Nanobody replacements at the surface of Oxidation resistance protein 1

A tryptophan on a strand of Oxidation resistance protein 1 marked this site, together with neighbouring loops rich in aromatics and glycine. Every structure and binding outcome described here was computed, not measured.

Target sequence: MSPVLLIIRDTTGNVFGAVASTAIKPQDHYYGTGATTLLWRFEGEYPKRSAVDYRWTGANQFFTNASKECLTFGAGGGHFGLWLDAELNRGRTQRCETFDNEPLTGGESDFFVQDVEAFGFSM

Starting nanobody: QVKLEESGGGLVQAGGSLRLSCAASGSIRHIAVTGWFRQAPGKEREFVADIASYDDNTYYADSVKGRFTIYRDNYKNTVYLQMNSLKPEDTAVYYCNALNSLTGENYWGQGTQVTVSS

Numbering is sequential along each chain, not by an antibody scheme. Initially the nanobody's CDR3 met that tryptophan, W83, and target G78 to F80, while CDR1 and CDR2 shared target F62. Each round made replacements in the best nanobody so far, the baseline.

1. Think of H30S with L102Q as a large upgrade to predicted binding. H30 in CDR1 had hydrogen-bonded to target E69, and L102 in CDR3 had rested against it. S30 held no lasting contact, and Q102 only grazed target E69 and W83. Removing a greasy side chain from beside a carboxylate may have helped, but the contacts did not explain the gain. This became the baseline.

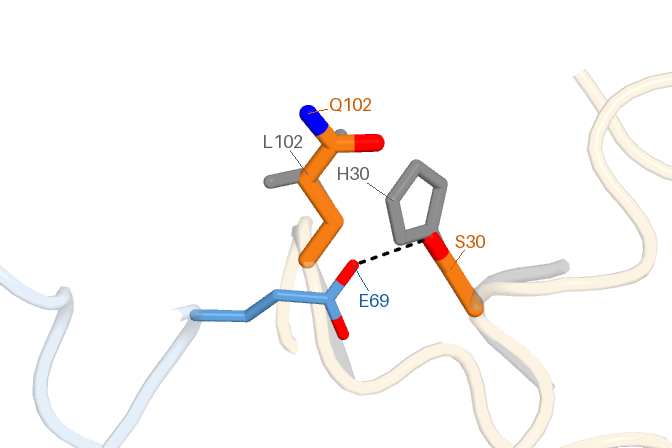
H30S and L102Q near target E69, with old side chains gray, new ones orange and target residues blue. These views use one predicted model apiece and draw its polar contacts as dashes; a bond that most other predictions lack is treated as absent in the text.

2. Against the baseline, A32M, V33W and D50T lost heavily on predicted binding. In CDR1, A32 had lain against target F80 and V33 against F62, while D50 in CDR2 had skimmed target F62 and G76. The variant could not be placed reliably, perhaps because the enlarged CDR1 crowded those rings, and was dropped.

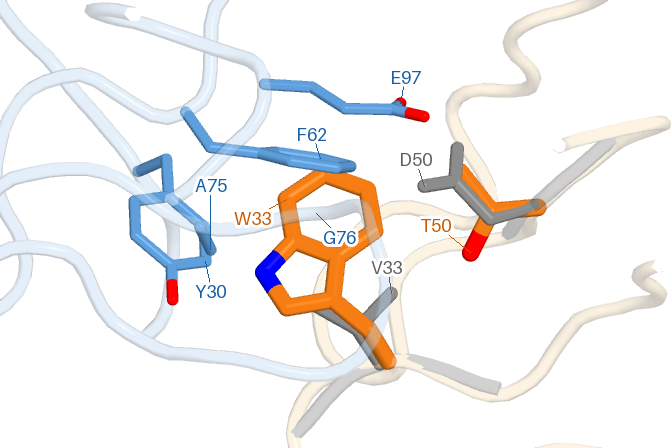
V33W and D50T overlaid on the baseline pose, near target Y30, F62 and G76.

3. The modelled outcome of N100I with S101L was a strongly destabilized complex. In CDR3, N100 had brushed target F80 and W83, and S101 had made a backbone hydrogen bond to W83. No convincing arrangement remained. Such a bond draws the chains close, possibly leaving little room for leucine.

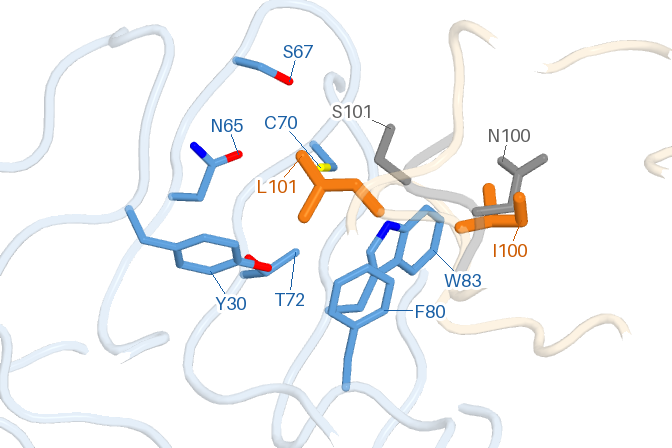
N100I and S101L superimposed on the baseline pose, near target C70, F80 and W83.

4. Given S30Y and S101E, the variant was expected to fall far short of the baseline in binding. Binder S30 had no regular partner to lose, whereas S101 had bonded to target W83. The docking became uncertain, and repulsion between the new glutamate and target E69 was one plausible cause.

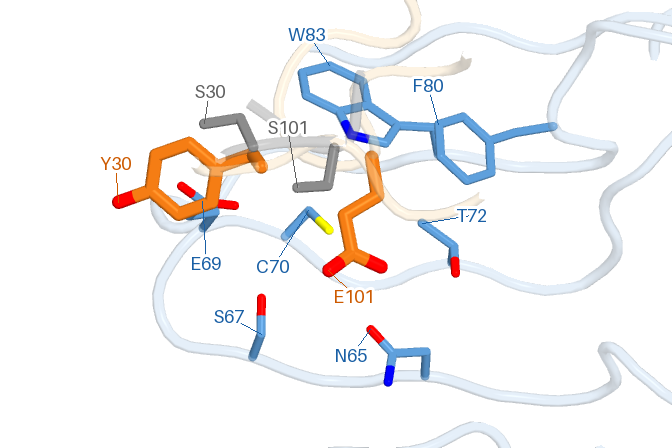
S30Y and S101E overlaid on the baseline pose, near target S67, E69 and W83.

5. S101Y, T103A and G104A amounted to a large downgrade in predicted binding. The original CDR3 residues had formed backbone hydrogen bonds to target W83, R90 and R92, respectively, all on strands. No dependable complex emerged. Side chains can disturb such bonding through bulk or by restricting a glycine's backbone angles.

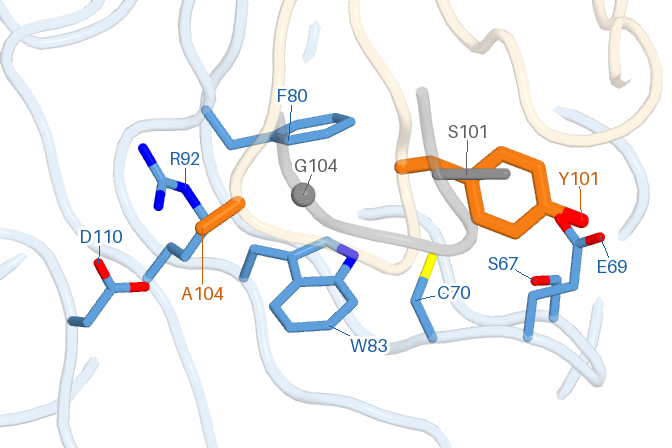
S101Y and G104A superimposed on the baseline pose, near target E69, W83 and R92.

6. Set against the baseline, Y59F, N100D and S101D were predicted to lose badly on binding. Y59 in CDR2 had lain along target N60 to F62 and hydrogen-bonded to the Q61 backbone. Phenylalanine lacked its hydroxyl, and the aspartates added charge where CDR3 had met target F80 and W83. Either could explain the poorly defined complex.

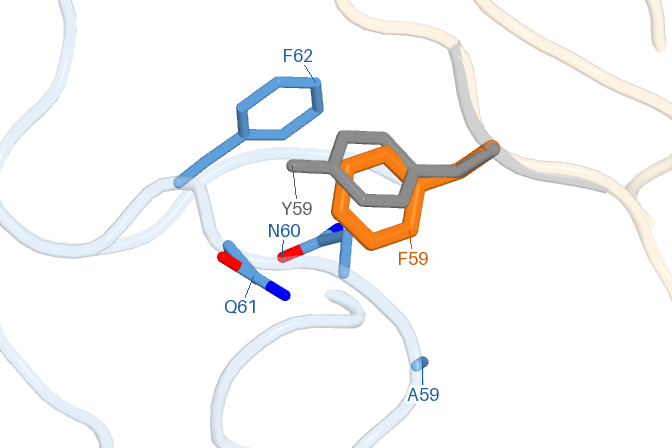
Y59F overlaid on the baseline pose, beside target N60, Q61 and F62.

7. The computed outcome of Y54S, Y59R and G104F was a much less stable complex. Y54 in CDR2 had covered target D28, H29, Y30 and N65. The variant gave up that ring and binder Y59, added bulk where G104 had bonded to target R92, and found no clear orientation. The effects could not be separated.

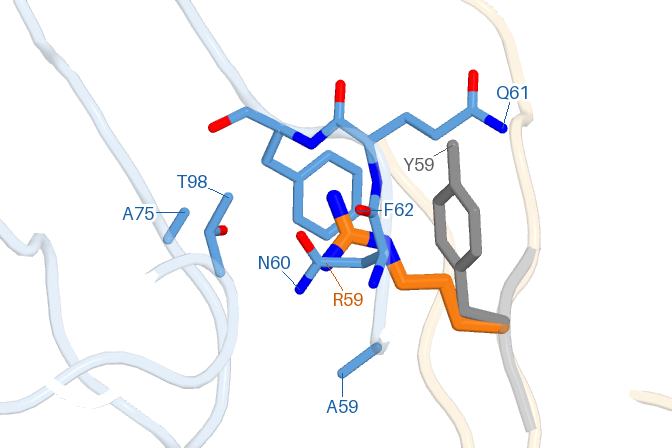
Y59R superimposed on the baseline pose, beside target N60, Q61 and F62.

8. With S101T and Q102H, binding was expected to fall far below the baseline's. Binder Q102 had only brushed target E69 and W83, while S101 had bonded to W83. The placement became unreliable, suggesting that even an added methyl at 101 was unwelcome, although the histidine could have contributed.

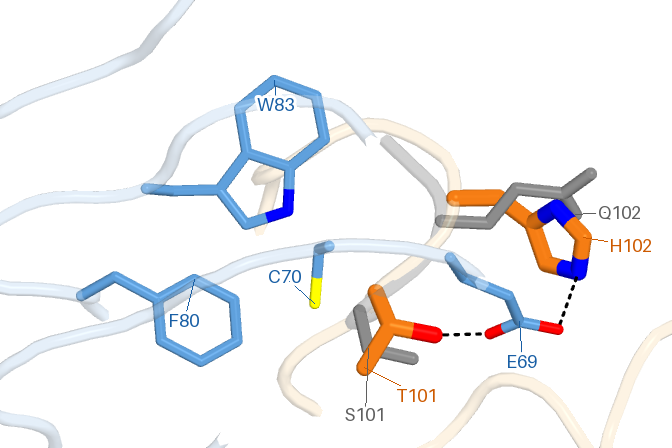
S101T and Q102H near target E69, C70, F80 and W83.

9. Think of Y54K with N106Q as a severe downgrade to modelled binding. N106 in CDR3 had sat against target G78 and hydrogen-bonded to its backbone. Glutamine may have overshot that partner, while lysine gave up the aromatic packing of binder Y54. No trustworthy new contacts could be read.

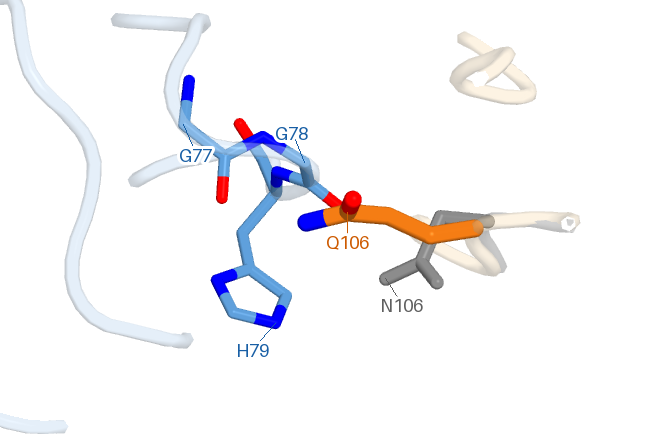
N106Q overlaid on the baseline pose, beside target G77, G78 and H79.

10. Against the baseline, Q102L with N106Q lost by a wide margin in predicted binding, leaving no well-defined complex. Binder Q102 had made only glancing contacts, and leucine there had been compatible with the starting interface. Suspicion therefore fell on lengthening N106 against target G78.

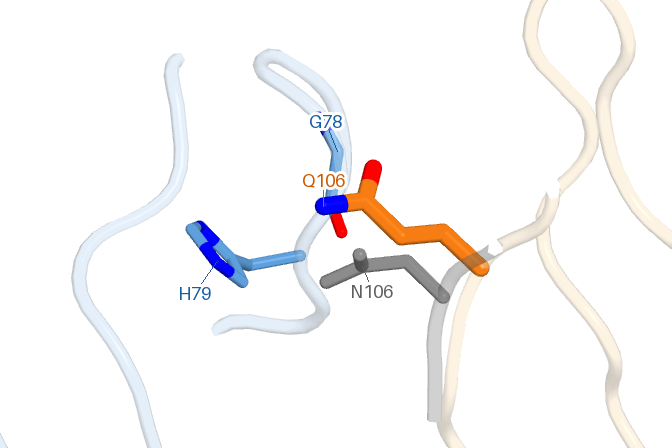
N106Q beside target G78 and H79.

11. The predicted outcome of A32S, V33I and Q102R, made on the round 1 design, was a greatly stabilized complex. Binder S32 kept the contact with target F80 and gained a hydrogen bond to target Y30. Binder I33 stayed on target F62 and also reached Y30. R102, like the glutamine, merely grazed target E69 and W83. Modest growth toward Y30 was a plausible explanation, though no replacement was tested alone. All three entered the baseline.

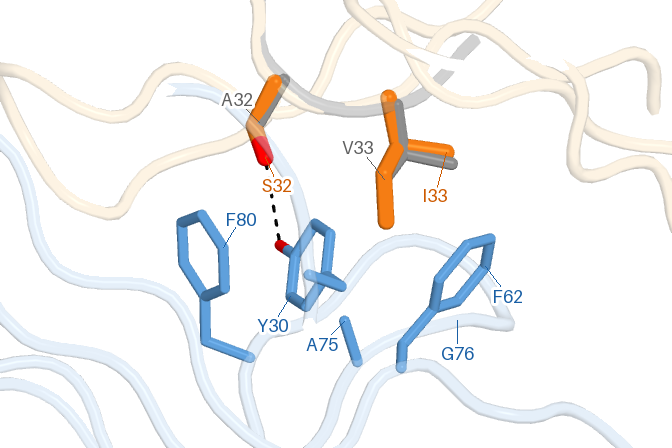
A32S and V33I near target Y30, F62 and F80.

12. Given I33W and D50M, the variant was expected to bind far less well than the new baseline. Binder I33 had nestled against target Y30 and F62, with D50 also on F62. As in round 2, tryptophan at 33 came with an unresolved complex, suggesting overfilling, but both rounds also removed D50.

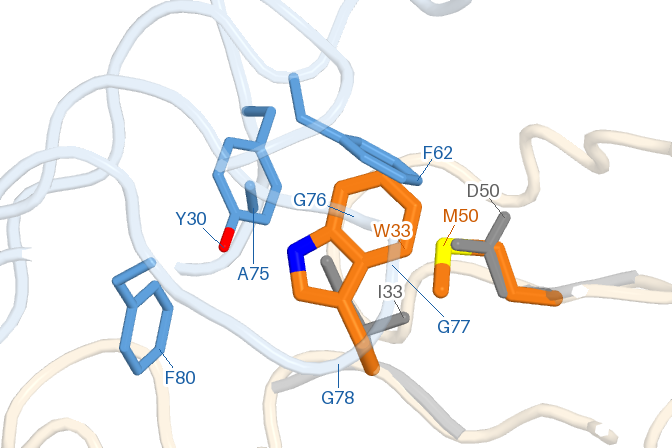
I33W and D50M superimposed on the baseline pose, near target Y30, F62 and F80.

13. Y54D, L99R and G104S were a major downgrade to computed binding, with no credible docking. L99 in CDR3 had lain across target G78, H79 and F80, where arginine would risk burying a charge. Aspartate at 54 might have repelled target D28, the tyrosine's former partner, and serine might have strained the backbone bond to target R92.

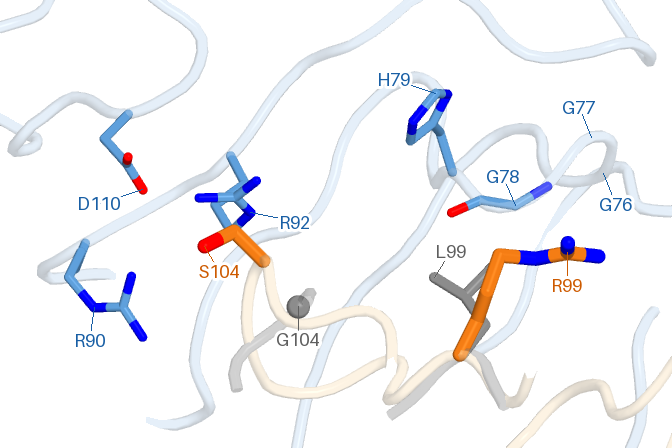
L99R and G104S overlaid on the baseline pose, near target G78, H79 and R92.

14. Compared with the baseline, Y59K with R102Y was predicted to lose heavily on binding. Binder R102 had been peripheral, so the uncertain placement more plausibly reflected losing Y59, with its packing along target N60 to F62 and its bond to the Q61 backbone.

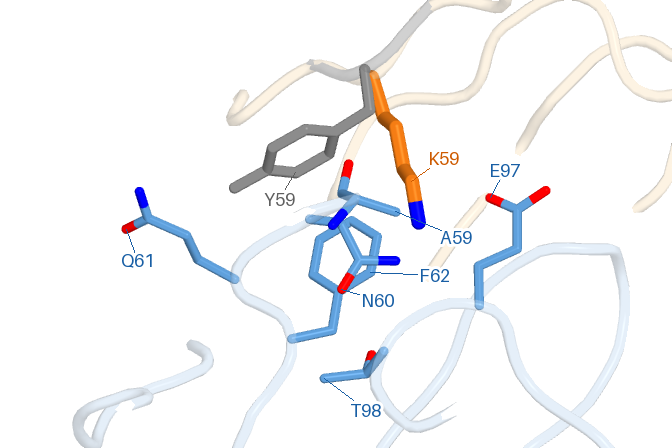
Y59K superimposed on the baseline pose, beside target N60, Q61 and F62.

15. The modelled outcome of Y54K with G104A was a sharply destabilized complex. Binder Y54 had leaned on target D28, and G104 had bonded to target R92. No reliable interface remained. Both replacements had appeared in earlier losing combinations, but neither alone, so the cause stayed open.

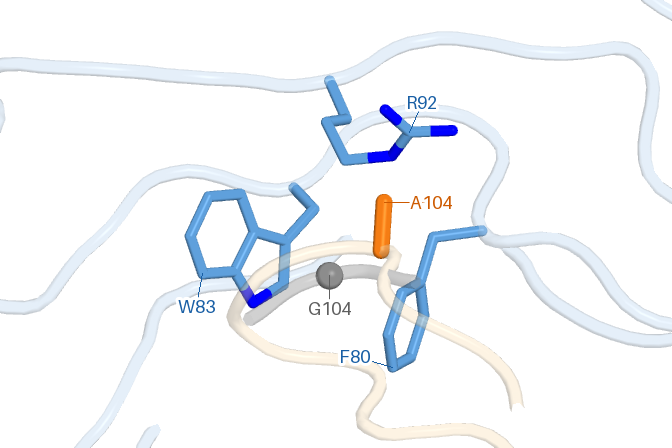
G104A overlaid on the baseline pose, near target F80, W83 and R92.

The best design came from round 11 and carried H30S, A32S, V33I and L102R relative to the start. It was predicted to bind far better than the starting nanobody, through a confidently modelled interface.

Final nanobody: QVKLEESGGGLVQAGGSLRLSCAASGSIRSISITGWFRQAPGKEREFVADIASYDDNTYYADSVKGRFTIYRDNYKNTVYLQMNSLKPEDTAVYYCNALNSRTGENYWGQGTQVTVSS

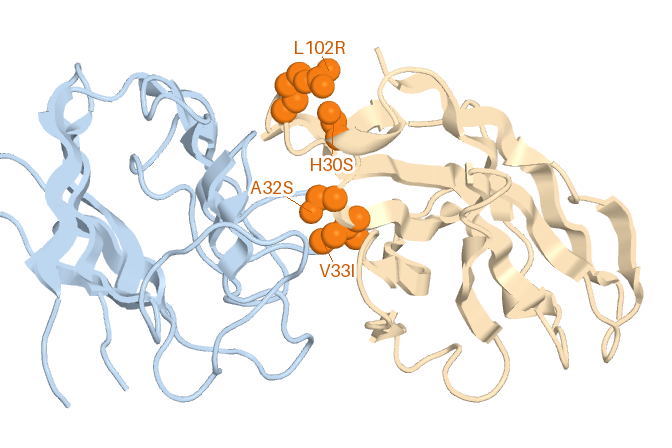
The final complex, with the target pale blue, the nanobody pale orange and side chains differing from the start as orange spheres.

For this target, the predictions favored modest side chains against its Y30, F62 and F80: a small hydroxyl at binder position 32, a branched aliphatic at 33 and leucine at 99. In CDR2 they favored keeping Y54 and Y59 against the target loops, with D50 and A52 on target F62. Framework F37 covered target G77 and G78. In CDR3 they favored compact S101, T103 and G104 for backbone bonding to the target strands, and N106 for the target G78 backbone. Binder S30 and S101 both hydrogen-bonded to target E69 in the final model, while 102 stayed peripheral and polar. With the caveat that replacements always came in groups, the predictions argued against tryptophan at 33, charge at 99, anything larger at 101, 104 or 106, and giving up those CDR2 tyrosines.